A nanobody against a DUF3572 domain-containing protein

The starting design was a nanobody that lay against the helices and C-terminal tail of a DUF3572 domain-containing protein from Hyphomicrobiales, using CDR2, CDR3 and the adjoining framework. None of these binders was made or assayed; all structures and binding effects are predictions.

Target sequence: MNSSEETAIAILGWLANEPELLGRFLALTGTDPSSLRHAAADPGFLAGVVDFLMGHEPTLLAFCAATGTRPEDVVRAHAVLSGPDNPGDF

Starting nanobody: EVQLVESGGGLVQPGGSLTLSCAASGFTISDYNMAWYRQAPGKKRELVAYIARIGLTDYMKSVKGRFTISRDNAKNSVYLQMNSLRAEDTAVYYCAARRDFVSDYYWGQGTLVTVSS

Predicted complex (target, then binder):
């Protein structure tokens, strides 16, 4: 499994139980809540959810505390999923 | 006008060091994710080092421990300190900036680093 995609999916799963945050993310992407299951298969959408979390450090830290995810794993996912080119051995 | 201008490239022997600089104008880097990419002849461009707008960093595996990305918001500049250089580090190095996932990347022109005996 791609660990950056796993991290992004974990973020999305956490947001599913954070209605206010989820609502803000969906509004930024123009995504309808009924489309969310299918959107989770889209690498561009996954990059967006990681970027959303990385835009506000207290939210990032809340996610990390709630799930046991290390902040460095989120940074790596952000770098890998947000890049336009081949990440190589990043 | 938005610009990223890289400098500091050159010819260096294996085991040597170089500092690359990326000076930004037309925007304030503090709100941007910044990265260094590189492209060797005949190869795809690859991500080398990353610094998120919140300050956290990460690196490609082969450069971790040898390269350091940093930013200086007062000088509106990003740096790549490259130590223990190897022949495989030979490439054109590009500075890149992106505010968020709905924005396009800004790219510099590149600066050539050659590591050769």
């Amino acid at each position: 499994m791609n660990s950056s995609e796993e991290t992004a999916i974990a973020i999305l799963g956490w947001l599913a139980n954070e209605p206010e945050l989820l609502g803000r993310f969906l509004a930024l992407t123009g995504t309808d809540p009924s489309s969310l299951r299918h959107a989770a298969a889209d690498p561009g959408f996954l990059a967006g959810v990681v970027d959303f979390l990385m835009g506000h450090e207290p939210t990032l830290l809340a996610f990390c505390a709630a799930t046991g995810t290390r902040p460095e794993d989120v940074v790596r996912a952000h770098a890998v999923l947000s890049g336009p080119d081949n990440p190589g051995d990043f | 006008e938005v610009q990223l201008v890289e400098s500091g490239g050159g010819l260096v022997q294996p085991g040597g060091s170089l500092t690359l600089s990326c000076a930004a104008s037309g925007f304030t880097i503090s709100d941007y994710n910044m990265a260094w990419y590189r492209q060797a002849p005949g190869k795809k461009r690859e991500l080398v080092a990353y610094i998120a707008r919140i300050g956290l960093t990460d690196y490609m595996k082969s450069v971790k421990g040898r390269f350091t990305i940093s930013r200086d918001n007062a000088k509106n500049s990003v740096y790549l300190q490259m130590n223990s250089l190897r022949a495989e580090d030979t490439a054109v190095y590009y500075c890149a900036a992106r505010r968020d996932f709905v924005s396009d990347y800004y790219w510099g022109q590149g600066t050539l680093v050659t590591v050769s005996s």

Numbering runs sequentially along each chain, without an antibody scheme. In CDR2, Y50 hydrogen-bonded to target H78, I54 and L56 rested on target M54 and V75, and D58 formed a salt bridge with target R76. In CDR3, F101 lay against target T29, G48 and D51, while R98 and Y105 hydrogen-bonded to the backbone of target S82. Framework residues met the target's tail from P84 to F90.

The first mutant, A52T/R53M/I54M/D58A, weakened predicted affinity. T52 and A58 both reached target V75, but M54 of the binder shifted from target M54 to E57, and the salt bridges to target R76 and D85 disappeared. The added packing apparently did not cover the losses, though no single replacement could be blamed.

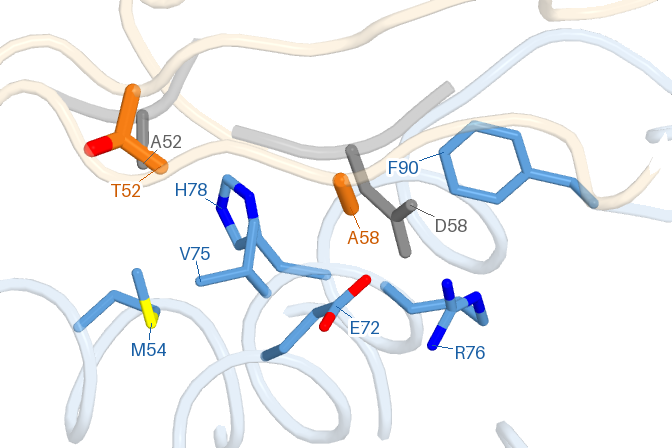
D58A and A52T near target M54, V75, R76 and F90, with old side chains gray, new ones orange and target residues blue. Dashes in these pictures mark polar contacts in a single prediction; the text follows the consensus of the predictions, so the two can differ.

The D58A/Y105W mutant's modelled grip was tighter than the starting design's. A58 gave up the salt bridge but stayed against target R76 and F90 and added V75. In CDR3, W105 kept the hydrogen bond to target S82 and laid its larger ring along S82 and G83. Either replacement could have supplied the gain, and both were carried forward.

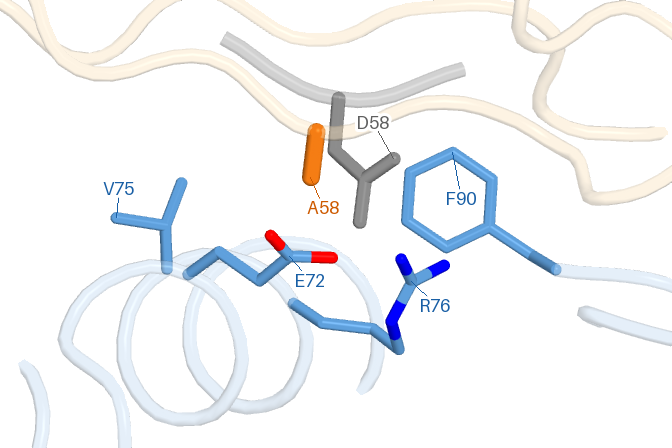
D58A beside target E72, V75, R76 and F90.

Following I54L/T57L, the complex was predicted to be far less stable than with the best design so far. In CDR2, I54 had rested on target M54, and T57 had only grazed target E72 and V75. The mutant could not be placed reliably, so contacts offered no explanation.

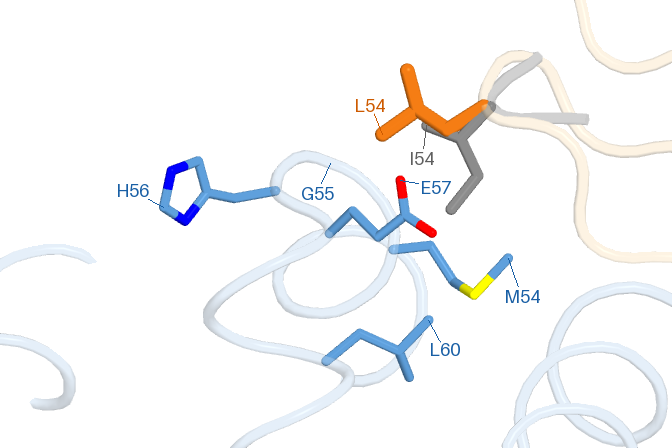
I54L laid onto the earlier design's pose, near target M54, G55 and E57.

Computed binding under F101R/W105R was severely impaired, and no dependable pose emerged. These CDR3 rings had covered target G48 and D51, and S82 and G83, respectively. Glycine leaves the backbone exposed, and such surfaces probably suited flat rings better than flexible, charged arginines.

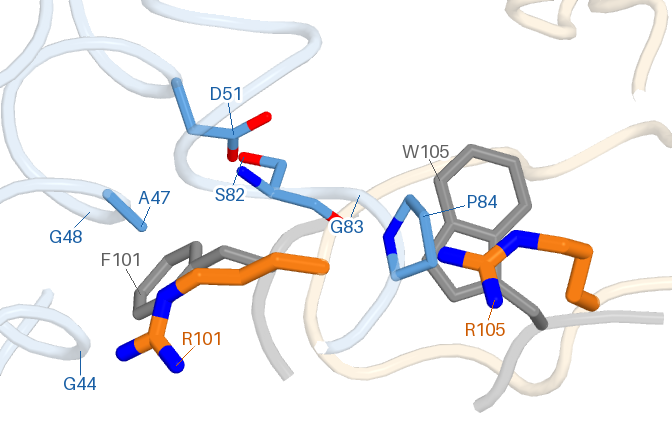
F101R and W105R with target G48, D51, S82 and G83.

D100P greatly improved predicted affinity. The CDR3 aspartate had hardly touched target D51, whereas proline packed against it. Nearby, R98 traded its hydrogen bond to target S82 for a salt bridge with D51, and F101 reached target F52. Removing a negative charge beside an acidic residue may have helped, as may stiffening the loop. This became the best design so far, carrying D58A/D100P/Y105W.

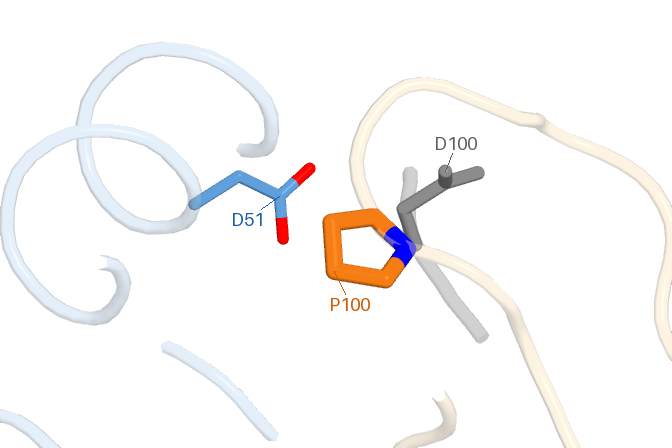
D100P beside target D51.

The L56E/R98N mutant's predicted grip was looser. E56 still packed on target V75 and added P71, but brought a carboxylate close to target E57. The shorter N98 lost the salt bridge to target D51. Both changes looked electrostatically costly, even though binder R53 now paired with that aspartate.

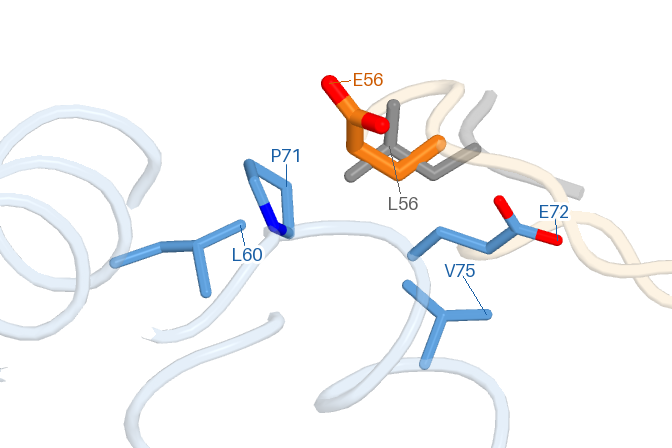
L56E among target L60, P71, E72 and V75.

Following N33D/Y50Q/A58E/W105T, the modelled complex was much less stable, with no trustworthy arrangement. The replacements removed the rings covering target H78 and S82 and put acids at positions that had been near target D51 and R76. Their individual costs could not be separated.

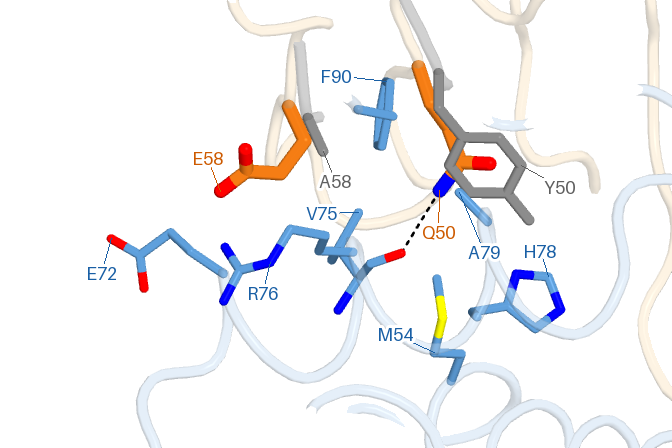
Y50Q and A58E with target V75, R76, H78, A79 and F90.

Predicted binding under the reversion A58D was strongly impaired. Aspartate recovered its salt bridge with target R76 but lost contact with V75. This isolated the value of alanine: beside target V75 and F90, the cost of stripping water from a carboxylate probably exceeded what the ion pair returned.

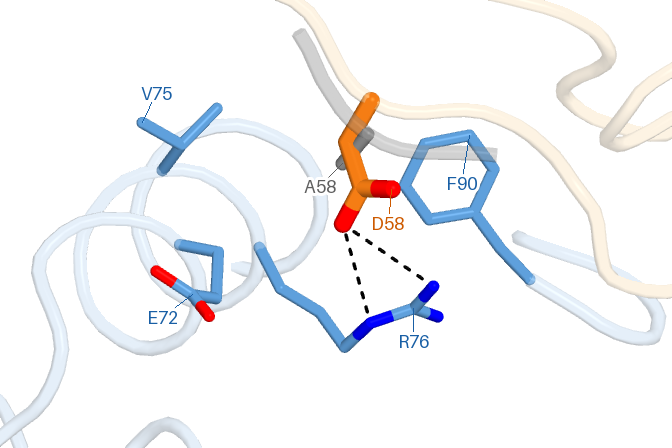
A58D beside target E72, V75, R76 and F90.

L56I/R98Y sharply weakened computed affinity. I56 kept target V75 and added P71, while Y98 packed on target D51, H78 and S82 without the salt bridge. P100 came off target D51 and F101 off G48, suggesting that the bulky ring disturbed the seating of CDR3.

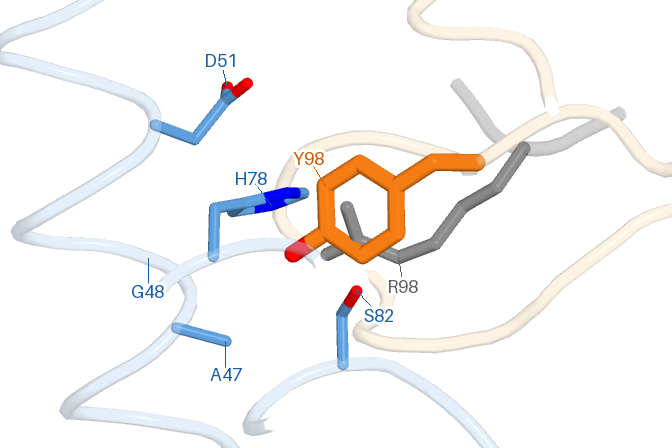
R98Y near target D51, H78 and S82.

The A58E/R98D mutant's grip was predicted to be far looser. Like aspartate before it, E58 paired with target R76 and lost V75. D98 hydrogen-bonded to target H78 and S82, but it replaced the positive partner of target D51 with another acid. The new polar contacts seemed poor compensation.

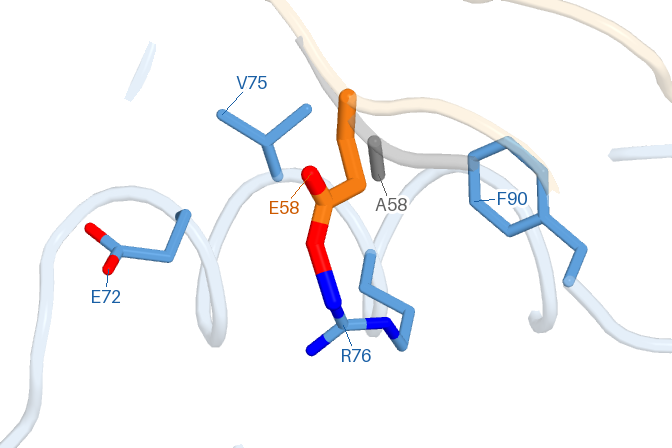
A58E with target E72, V75, R76 and F90.

Following P100H, the computed complex was far less stable. Histidine packed on target D51 just as proline had, so the contacts did not explain the drop. Merely avoiding an acid here seemed insufficient, and side-chain size or loop shape may have mattered.

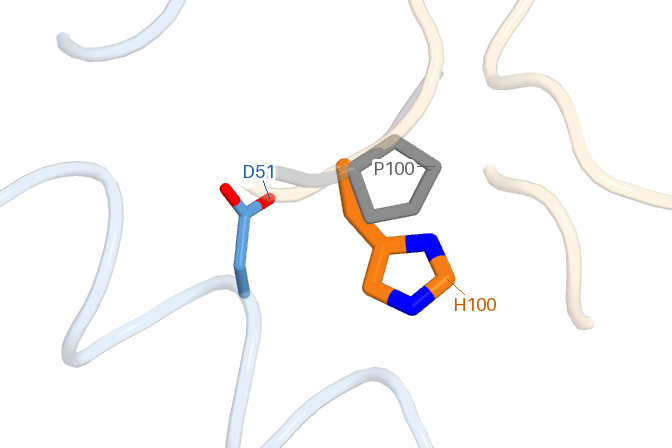
P100H next to target D51.

Modelled binding under Y59F/R98N was greatly impaired. F59 in CDR2 preserved the backbone hydrogen bond to target R76, whereas N98 lost both the salt bridge to target D51 and the packing on S82. That made the missing arginine the likelier cause.

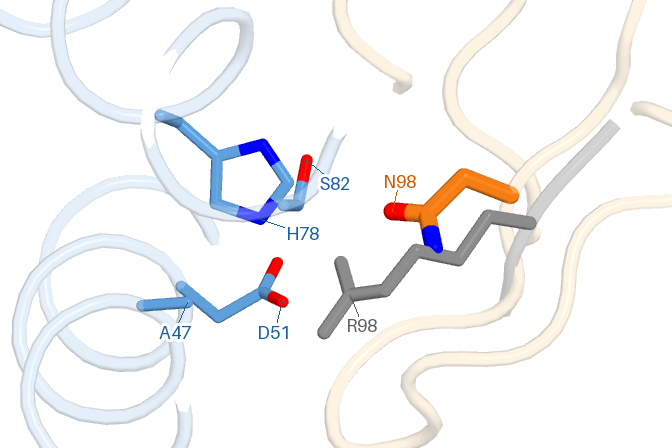
R98N with target A47, D51, H78 and S82.

The CDR2 mutant Y50F/R53S/L56H/A58V had much weaker predicted affinity. F50 lacked the hydroxyl for bonding to target H78, S53 lost a hydrogen bond to the backbone of target G55, and V58 no longer touched target R76. H56 found a hydrogen bond to target E57 and packing on L60, but these did not rescue the combination.

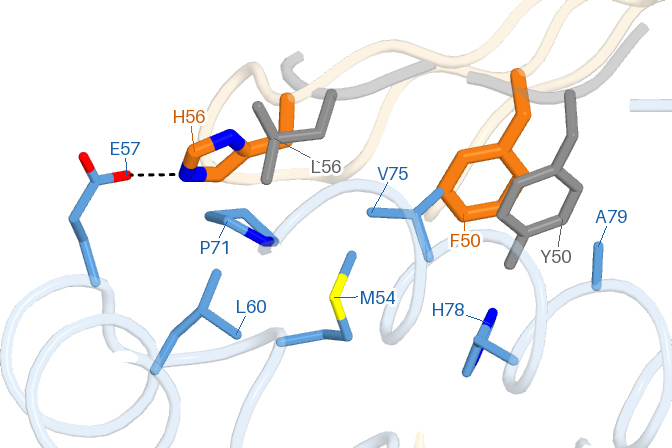
Y50F and L56H among target E57, L60, V75 and H78.

The N33H/Y50F mutant's computed grip was much looser. H33 in CDR1 gained a hydrogen bond to target D51 and packed on H78. F50 retained the tyrosine's packing but again lost its bond to target H78. This suggested that the hydroxyl mattered, although the larger side chain at binder position 33 might also have been costly.

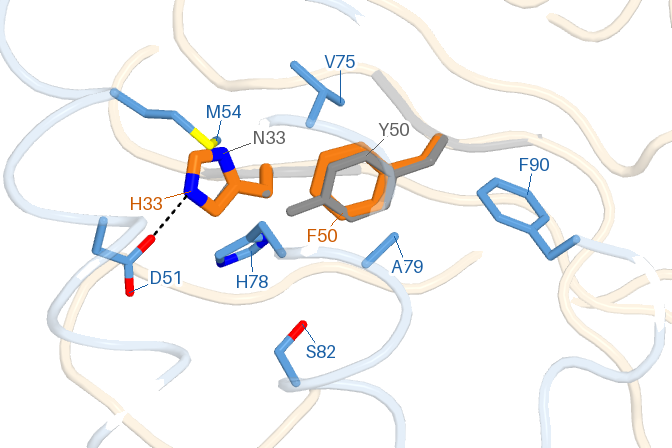
Y50F and N33H near target D51, V75, H78 and A79.

Following A52F/Y59D/P100N/F101R, the predicted complex was far less stable and had no convincing pose. F101 had been nestled among target L28, T29, G48, D51 and F52, a largely nonpolar patch unlikely to welcome arginine. The other replacements, including a large ring in place of binder A52, could also have contributed.

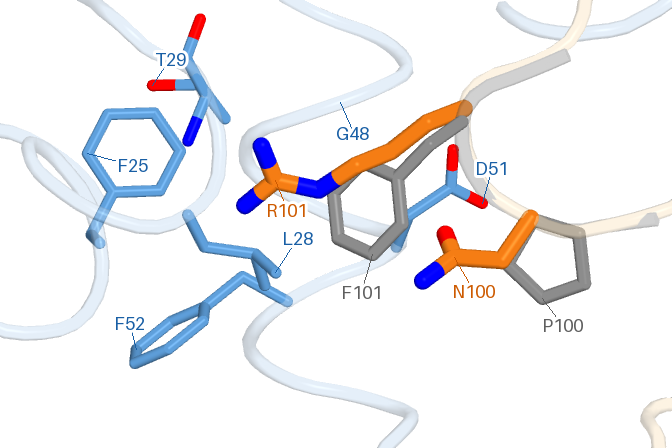
F101R and P100N laid onto the earlier design's pose, near target L28, T29, G48, D51 and F52.

Binding under Y32F/R98K/V102F/S103K was predicted to be severely impaired. Only position 98 made steady contact with the target, and lysine there kept target S82 but lost the salt bridge to D51. Positive charge alone may not substitute for arginine's reach and geometry, though the other replacements could have altered the loops indirectly.

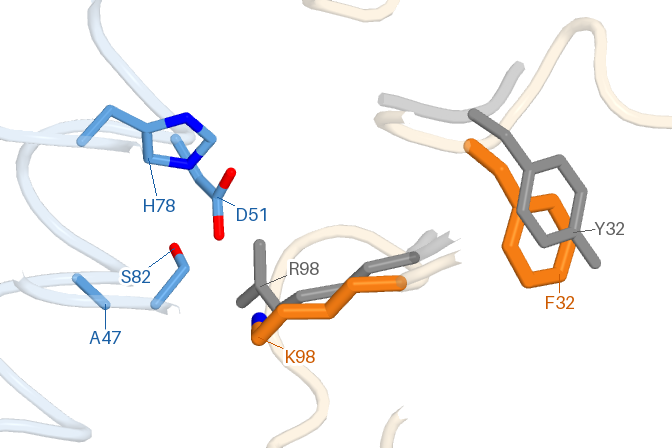
R98K and Y32F with target D51, H78 and S82.

A58Q/Y59R/R98N/W105Y greatly weakened modelled affinity. Q58 hydrogen-bonded to target E72 and R76 but left V75. The other new side chains barely reached the target, and the former hydrogen bonds from positions 59 and 105 vanished along with the R98 salt bridge. Binder R53 paired with target D51 instead, again without a rescue.

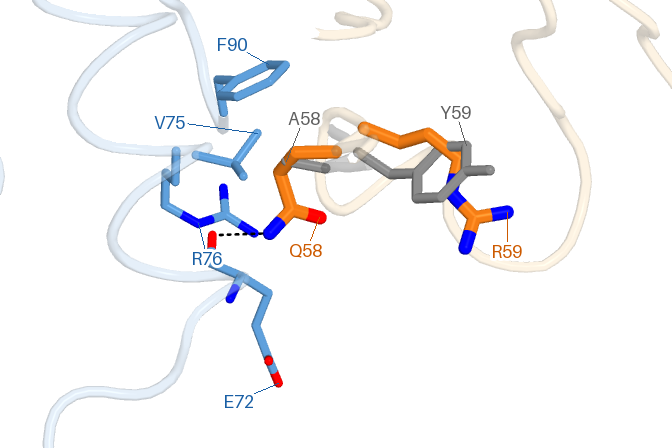
A58Q and Y59R beside target E72, V75, R76 and F90.

The R53I/Y59L/R99A/P100N mutant's predicted grip was tighter than that of the best design so far. N100 kept the packing on target D51 and added hydrogen bonds to its backbone and to target H78. L59 preserved the backbone bond to target R76, I53 lost the bond to target G55, and A99 made no steady contact. Binder I54 also reached target E57. The asparagine's new bonds were the most visible explanation, but it was never tried alone. All four replacements were kept.

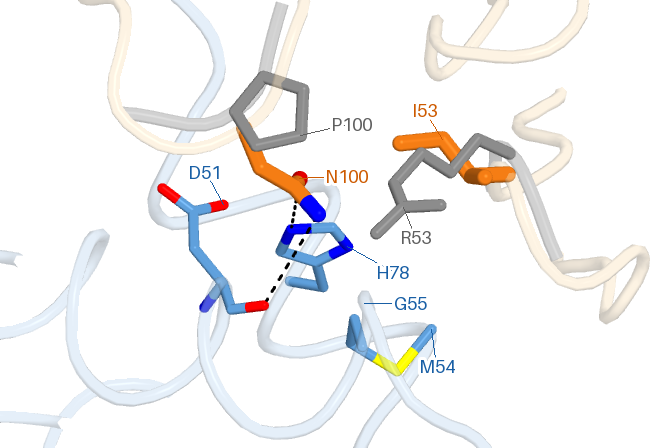
P100N and R53I with target D51, M54, G55 and H78.

Following Y50A/A52T, the modelled complex was much less stable. A50 lost the tyrosine's packing on target V75, H78 and A79 and its hydrogen bond to H78, and binder N100 lost its bond to that histidine too. T52 added packing on target M54 and V75, apparently too little to replace the ring.

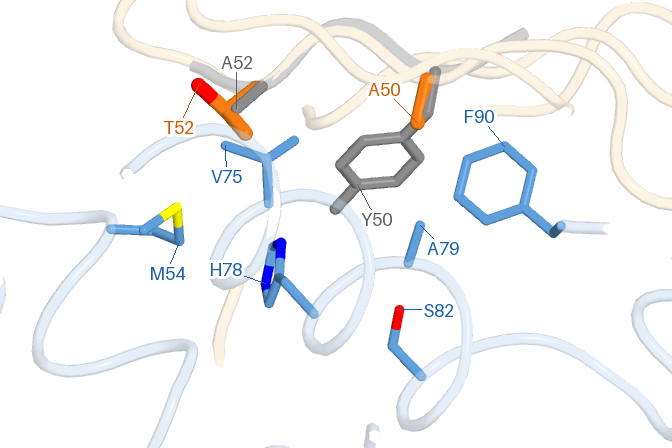
Y50A and A52T among target M54, V75, H78 and A79.

The best design overall carried R53I/D58A/Y59L/R99A/D100N/Y105W and was predicted to bind far better than the start, with a confidently modelled interface.

Final nanobody: EVQLVESGGGLVQPGGSLTLSCAASGFTISDYNMAWYRQAPGKKRELVAYIAIIGLTALMKSVKGRFTISRDNAKNSVYLQMNSLRAEDTAVYYCAARANFVSDWYWGQGTLVTVSS

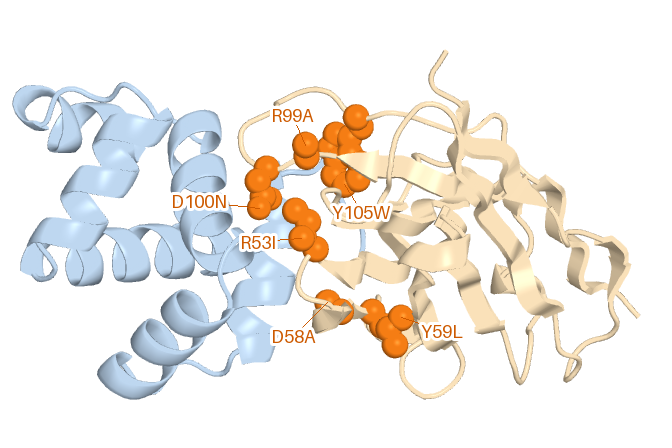
The whole final complex, with the target pale blue, the binder pale orange and side chains that differ from the start as orange spheres.

Taken together, the predictions favored a binder that surrounded target D51 and H78 with well-placed polar groups: arginine at 98 for the salt bridge, tyrosine at 50 for both packing and a hydrogen bond, and proline or, in the final combination, asparagine at 100. Around these they favored phenylalanine at 101 on the patch near target G48 and F52, tryptophan at 105 along target S82 and G83, and aliphatic residues at 54 and 56 against target M54 and V75. Position 58 did best as a small, neutral alanine, while position 59 bonded through its backbone and framework residues L47, M60, K61 and W107 held the target's tail.

The predictions argued against aspartate at 58 or 100 and histidine at 100, each shown by a single replacement. They also disfavored every mutant that replaced binder Y50, R98 or F101, or removed the ring at 105, although those changes always came with others. An added salt bridge or hydrogen bond was generally not worth the loss of existing packing.